Mutating a minibinder against a Pseudomonas acetyltransferase

The target is an N-acetyltransferase domain-containing protein from Pseudomonas. Its binding site spans helices, strands and loops, mixing hydrophobic and charged side chains.

Target sequence: MLALHTEQLYFRTMVESDWPLFLRLHSEPQTMQFVFGEIAEEQIRKGFDHRLPAWTPQSEHWLCLVVVDKASEQELGVSGFRILSPGHAEVGTLLLPEFQGKGFGTESRRAIIDYAAAIGLESLESTVTDGNIASCKVLEKCGFVFERRVPHAYQIGDQWFDDLIYQLRLT

Starting binder, 80 residues: NEVPLAPESRALMEKSVEQFPGSRELLDRLYAFFQRGAQAILAANPGDEEAREELREKEQRLVEDIQFEPASKRAQAANQ

The predicted pose of the binder on its target:
């Protein structure tokens, strides 16, 4: 078991029995409303399966950890990272709607940052949709610095959205 | 970009970029990293068709994950 925890949270590797959680995280309209309604359960299942193999720093797949509330033992979502190049990773967090906006995302990101530093990563990056000011402020509180804009990163309906890329140096 | 080990991987890469043009840079970075490791393995194991097939399967899974992930990143951005 991972020895990764915070004041309110602990983290564990995702296992087969977490499929209902992973499916819900990728099927909830409130969290997935930019999804075109075309993410078939089969595609979600492939993403789940690809995250189950044991992770090492040489892995090409996501380190995918289940975020758990210590007090209630409720599983809040998943958080982790994927190596993009030697020493550099992309971080990501996905919480169930009922646990969003309560500081759990920030607390888990700080834990993931600490873990990344402990295993020797040199830098992290994170992506935020342009216009999501609250998320940008959270990244800045965690020490991330704006790096660049990705124009027309994705489309929802007829509308295009830009992504903002933030970087954090760990060394 | 390096040439994909499997033809299916090329098709999946193009499909991802059709839906999520911003994914091209991410896809290129992840694929370059994967390919560098894969080429080292193949060079150390010349003629090992089983190793080559395992790498083709890993390649395809990596590209499928990129295709899936723009939606996941969008949901993540709503965490605060």
């Amino acid at each position: 078991m991972l020895a990764l925890h915070t004041e309110q949270l602990y983290f564990r590797t995702m296992v087969e029995s977490d499929w209902p959680l992973f499916l819900r995280l990728h099927s909830e309209p409130q969290t997935m409303q930019f999804v075109f309604g075309e993410i078939a359960e089969e595609q979600i299942r492939k993403g789940f399966d690809h995250r189950l193999p044991a992770w090492t720093p040489q892995s090409e797949h996501w380190l995918c950890l289940v975020v758990v509330d210590k007090a209630s033992e409720q599983e809040l979502g998943v958080s982790g990272f994927r190596i993009l190049s030697p020493g550099h990773a992309e971080v990501g967090t996905l919480l169930l709607p009922e646990f969003q906006g309560k500081g759990f995302g920030t607390e888990s990101r700080r834990a993931i940052i600490d873990y990344a530093a402990a295993i020797g990563l040199e830098s992290l990056e994170s992506t935020v949709t342009d216009g999501n000011i609250a998320s940008c402020k959270v990244l800045e509180k965690c020490g991330f610095v704006f790096e660049r804009r990705v124009p027309h990163a994705y489309q929802i309906g007829d509308q295009w959205f830009d992504d903002l890329i933030y970087q954090l140096r760990l060394t | 970009n390096e040439v994909p080990l499997a033809p299916e991987s090329r098709a999946l890469m193009e499909k991802s970029v059709e839906q999520f043009p911003g994914s091209r840079e991410l896809l290129d970075r992840l694929y370059a990293f994967f390919q560098r490791g894969a080429q080292a393995i193949l060079a150390a194991n010349p003629g090992d068709e089983e190793a080559r097939e395992e790498l083709r399967e890993k390649e395809q899974r990596l590209v499928e994950d990129i295709q899936f992930e723009p939606a996941s990143k969008r949901a993540q951005a709503a965490n605060q």

Every structure and effect described here was computed, not measured. Each candidate was made from the current lead and compared with it.

The first candidate changed L to Y at position 26, in the binder's second helix, where leucine only grazed target R82, L84 and E90. Predicted affinity rose, making this the current lead. Tyrosine lay against target E90, probably helped by its longer reach, and binder K73 gained a hydrogen bond to target T127.

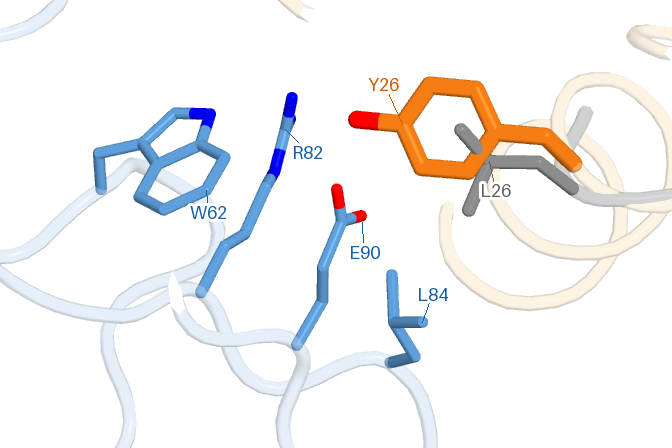
L to Y at position 26 near target R82, L84 and E90, with the old side chain gray, the new one orange and target residues blue. Here and below, any dashes link polar atoms that lie close in one sampled model; the text counts only contacts that most of the models share.

Next came E to P at position 64 and K to M at 73, in the third helix, with Q to N at 80, in the tail. The glutamate had touched target K46, the lysine had bonded to E90 and T127, and the glutamine had made only glancing contacts. Predicted affinity fell sharply. Binder N80 bonded through its backbone to target S135, but M73 lost both polar links. That loss, or proline straining the helix, may be responsible.

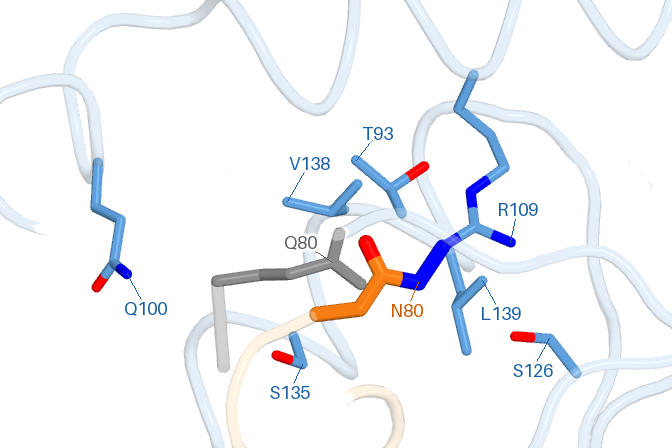
Q to N at position 80, near target T93, R109 and S135.

Another candidate combined F to A at position 20, R to K at 61 and A to S at 78. The old residues, respectively, brushed target Y154, rested on H50 and made a backbone bond to N132. The modelled interaction got weaker. All three partners were retained, and binder S78 added target T31 and F34, so the contacts do not explain the decline.

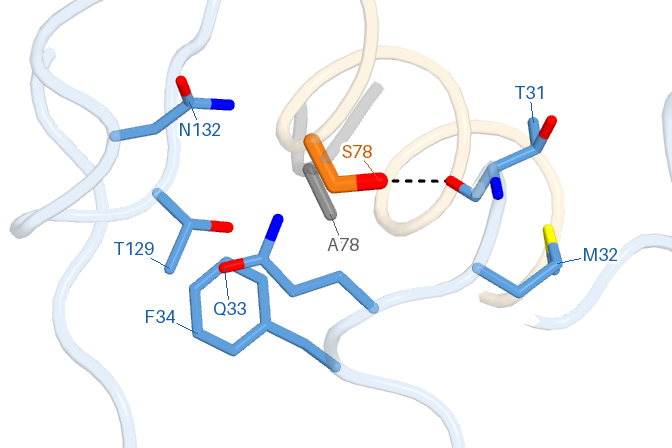
A to S at position 78, near target T31, F34 and N132.

R to F at position 74 replaced a third-helix arginine that leaned on target Y154. This was predicted to be harmful. Phenylalanine found no stable partner, and binder A77 and A78 lost their backbone bonds to target T129 and N132. A rigid ring may fit poorly here and displace its neighbours.

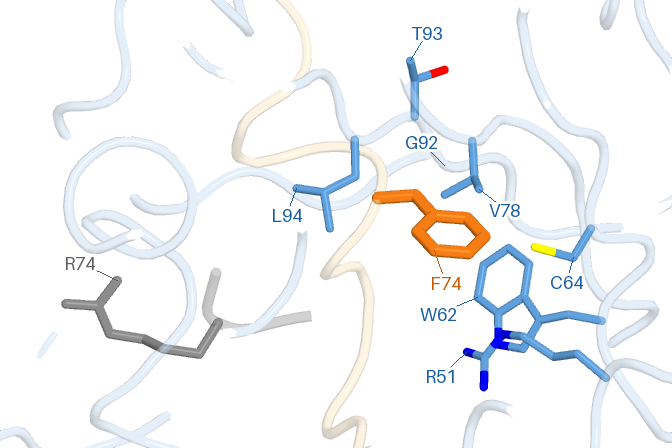
R to F at position 74, with the old binder overlaid on the new pose, among target W62, G92 and L94.

G to Q at position 22, F to K at 68 and A to S at 78 were tried together. The glycine and alanine had made backbone bonds to target A153 and N132, while the phenylalanine nestled among F22, H26, I44 and G47. Predicted affinity dropped steeply, and the binder could not be placed reliably. Putting a charge in that largely hydrophobic pocket is one plausible cause.

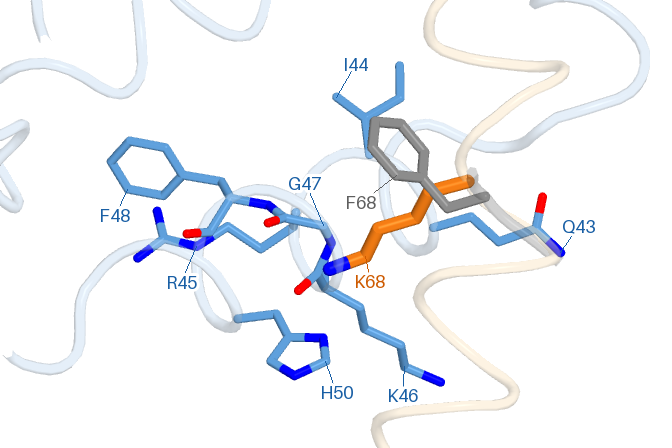
F to K at position 68, overlaid on the earlier pose near target I44 and G47.

The following candidate carried P to V at position 21, E to Q at 64 and A to Q at 78, whose original residues contacted target W160, K46 and N132, respectively. The modelled interaction became much weaker. With no dependable binding geometry, the cause is unclear, though proline may have helped shape the binder's first loop.

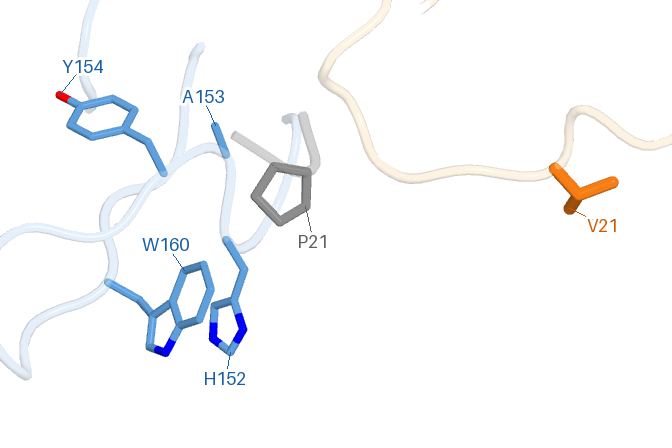
P to V at position 21, overlaid on the earlier pose near target Y154 and W160.

Then came F to E at position 20, R to L at 36 and A to S at 77. The phenylalanine skimmed target A153 and Y154, the arginine skimmed L84 to P86, and the alanine sat against T127 and V128, bonding to the T129 backbone. The set was predicted to be very harmful. Its placement was uncertain, leaving no trustworthy contacts to explain why.

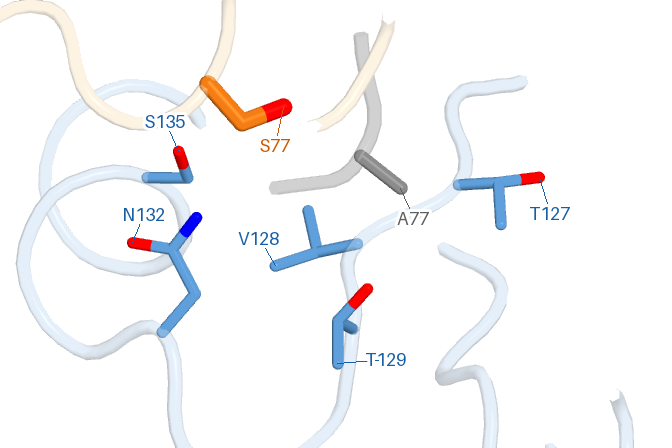
A to S at position 77, overlaid on the earlier pose near target T127, V128 and T129.

F to M at position 33, in the second helix, accompanied Q to L at 76 and N to Y at 79. The phenylalanine had touched target E60, and the other two L94, with the asparagine also bonding to L95 and S135. Predicted affinity rose, and all three mutations entered the current lead. Binder M33 added target L84, L76 met W62 and G92, and Y79 moved to T31. Broader nonpolar contact may have helped, though no single mutation can be credited.

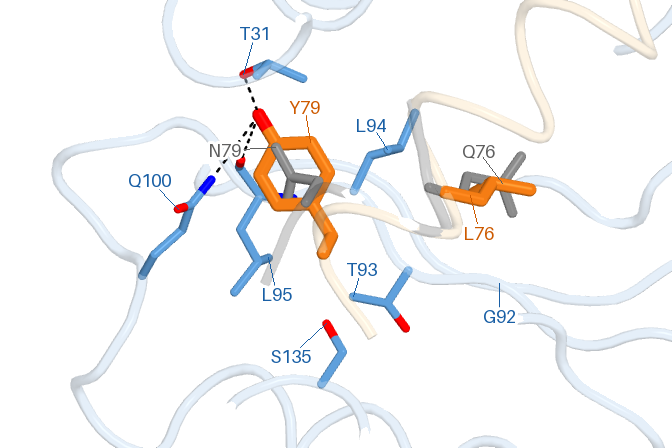
N to Y at position 79 and Q to L at 76, near target T31, G92 and L94.

The next candidate made S to Q at position 72, R to M at 74 and Y to N at 79. The serine had hydrogen-bonded to target H26, the arginine now touched V35 and Y154 and paired with D163, and the tyrosine lay on T31. Together they were predicted to be harmless but no improvement, so the lead stayed. Binder Q72 still touched target H26, M74 kept V35 and Y154, and N79 bonded to T31, suggesting that similar contacts stood in for the old ones.

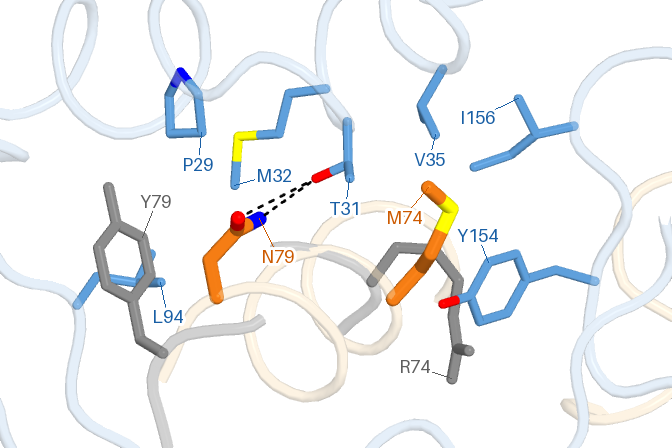
Y to N at position 79 and R to M at 74, near target T31, V35 and Y154.

Q to L at position 19, in the first helix, joined E to Y at 25 and M to Q at 33. These residues had contacted target F36, R148, and E60 with L84, respectively. The modelled interaction weakened. Binder Y25 reached target V150 and I165, and Q33 bonded to R82 and I83, but L19 lacked a lasting partner. The new contacts perhaps failed to repay those lost.

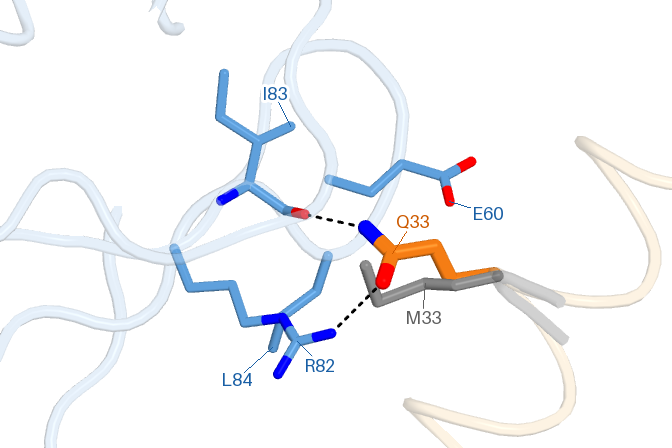
M to Q at position 33, near target E60, R82 and I83.

L to Q at position 76 restored the starting residue where leucine had rested on target W62 and G92. Predicted affinity was essentially unchanged, and the lead kept leucine. Glutamine made only faint contact, implying that leucine's packing contributed little.

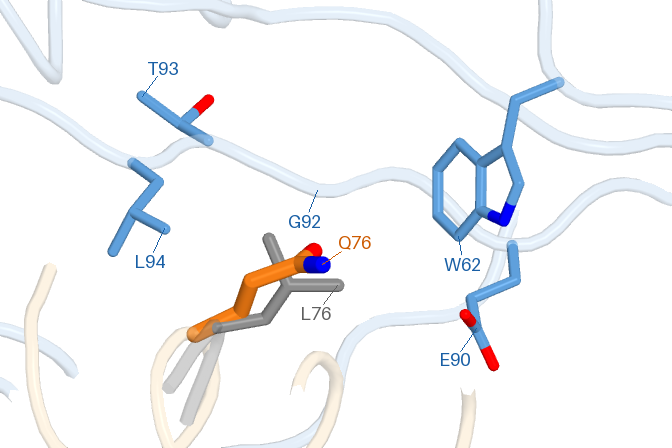
L to Q at position 76, near target W62, G92 and L94.

M to R at position 33 replaced the methionine lying against target E60 and L84. The modelled interaction held about level, leaving the lead in place. Arginine formed a salt bridge with target E60, but the binder lost others to R148 and E125, so gains and losses may have cancelled.

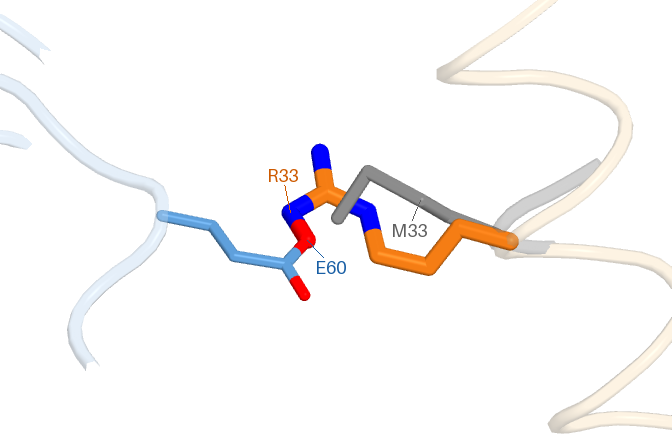
M to R at position 33 beside target E60, with the old binder overlaid on the new pose.

Three third-helix mutations followed: R to L at position 61, F to D at 68 and E to F at 69. The arginine had touched target H50, the phenylalanine had filled the pocket by F22 and I44, and the glutamate had bonded to R51 and W62. Predicted affinity plunged, with no reliable arrangement of the complex. Charge in a greasy pocket and a ring among polar partners both seem poor matches.

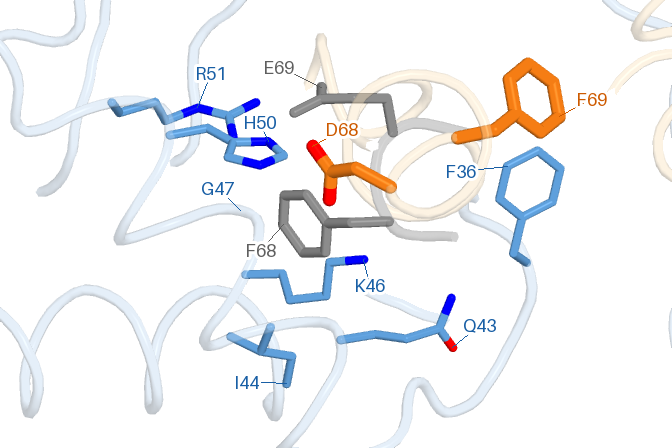
F to D at position 68 and E to F at 69, near target I44, G47 and R51.

Another candidate grouped L to D at position 30, R to M at 36 and R to Y at 74. The leucine had grazed target R82, the first arginine had contacted L84 and S85, and the second V35, Y154 and D163. This was predicted to be strongly harmful. Binder D30 paired with target R82 and Y74 bonded to D163, but M36 came loose and the binder shifted, breaking its backbone bond to A153. A ring at 74 may again have disturbed the fit.

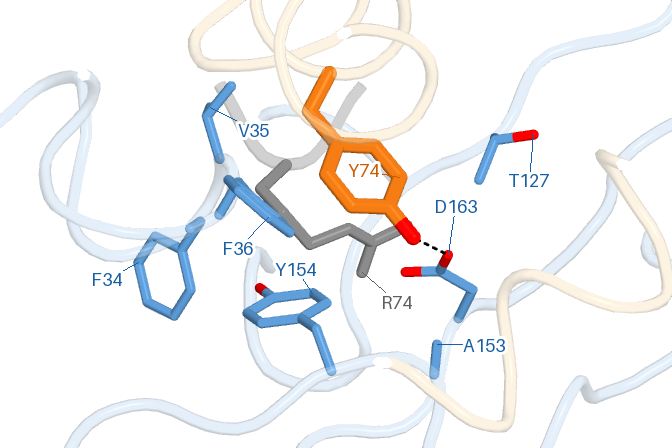
R to Y at position 74, near target F36, Y154 and D163.

Q to E at position 19, L to I at 30 and F to L at 68 altered residues that touched target F36, brushed R82 and occupied the F22 pocket, respectively. The modelled interaction got far weaker, and no convincing placement emerged. Leucine may be too small for the pocket, though the other mutations could share the blame.

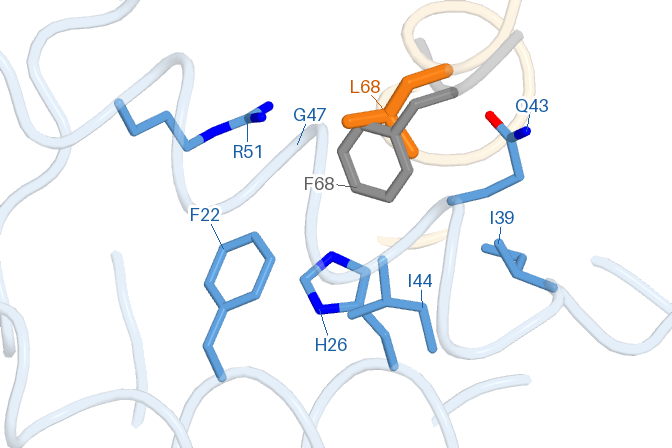
F to L at position 68, near target F22, H26 and I44.

M to R at position 33, R to M at 74 and L to Q at 76 were then combined. The old side chains met target E60 and L84; V35, Y154 and D163; and W62 and G92, respectively. Predicted affinity rose, giving a new current lead. The binder shifted, with its R33 pairing with target E60, M74 settling among M32, V35, Y154 and I156, and Q76 touching G92 and L94. Each mutation had appeared in a candidate with no net effect, so the benefit may depend on the combination.

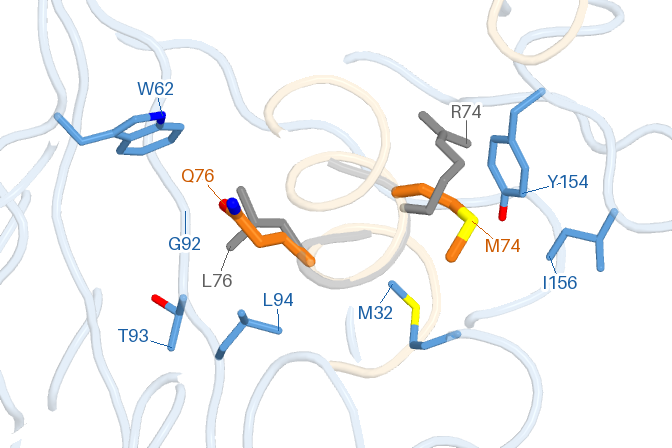
R to M at position 74 and L to Q at 76, near target M32, L94 and I156.

E to A at position 64 and E to M at 69 came with Q to L at 80. The first glutamate had bonded to target K46 and H50, the second to R51, R82 and W62, and the glutamine to L95, N132 and S135. Predicted affinity fell a long way. The binder moved: its A64 kept only target H50, M69 had no consistent contact, and L80 lay against Q100 and A134. Stripping away so many polar links probably explains the loss.

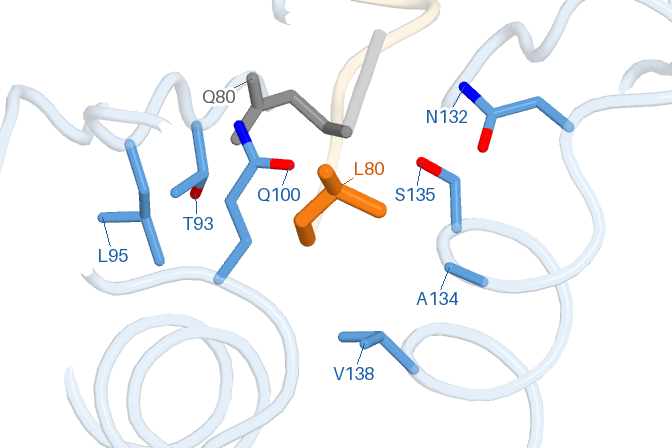
Q to L at position 80, near target L95, Q100 and A134.

A further candidate had E to D at position 69, Q to A at 76 and A to R at 77. The glutamate had bonded to target R51, R82 and W62, the glutamine had touched G92 and L94, and the alanine had made backbone bonds to T129 and N132. The set was predicted to be severely harmful. Binder D69 kept both salt bridges but lost target W62, and A76 made little contact. Binder R77 paired with target D163 but lost its backbone bonds as the binder shifted, perhaps because the space suits a small residue.

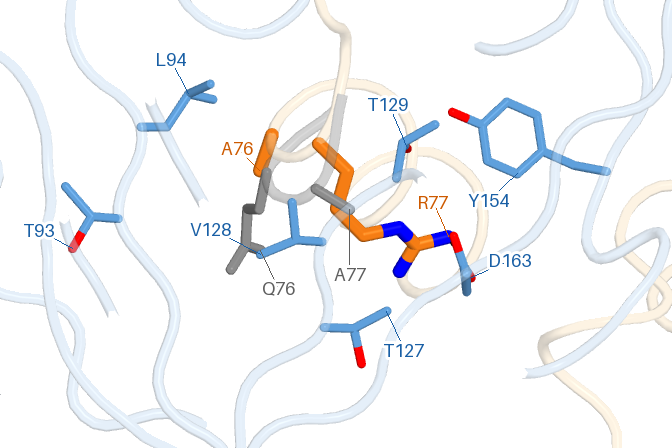
A to R at position 77 and Q to A at 76, near target L94, T129 and D163.

The best design overall carried L to Y at position 26, F to R at 33, R to M at 74 and N to Y at 79. Its predicted affinity was far above that of the starting binder, and its interface was confidently modelled.

Final sequence: NEVPLAPESRALMEKSVEQFPGSREYLDRLYARFQRGAQAILAANPGDEEAREELREKEQRLVEDIQFEPASKMAQAAYQ

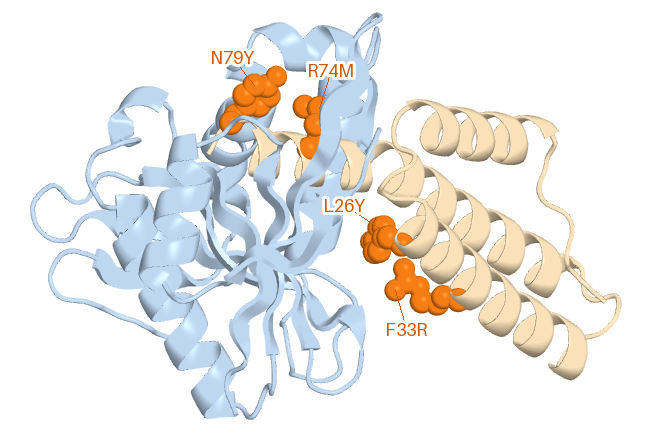
The final complex, with the target pale blue, the binder pale orange and side chains that differ from the start as orange spheres.

Against this target, the predictions favor an interface carried mainly by the binder's third helix. That means phenylalanine at 68 in the pocket by target F22 and I44, glutamates at 64 and 69 facing K46, R51 and R82, and lysine at 73 reaching E90 and T127. Position 74 suits a flexible chain such as methionine near target V35 and Y154, while alanines at 77 and 78 and glutamine at 80 maintain backbone bonds around N132. Elsewhere, the predictions favor tyrosine at 26 near target R82 and E90, and keeping binder P21 and G22 beside target W160 and A153. Positions 33, 76 and 79 appear more forgiving.

They disfavor aromatic rings at 74, replacing the phenylalanine at 68, removing the acidic groups at 64 and 69, and adding bulk at 77. Most of these warnings come from grouped mutations and remain tentative; only the tyrosine at 26 and the phenylalanine at 74 changed predicted affinity when tried alone.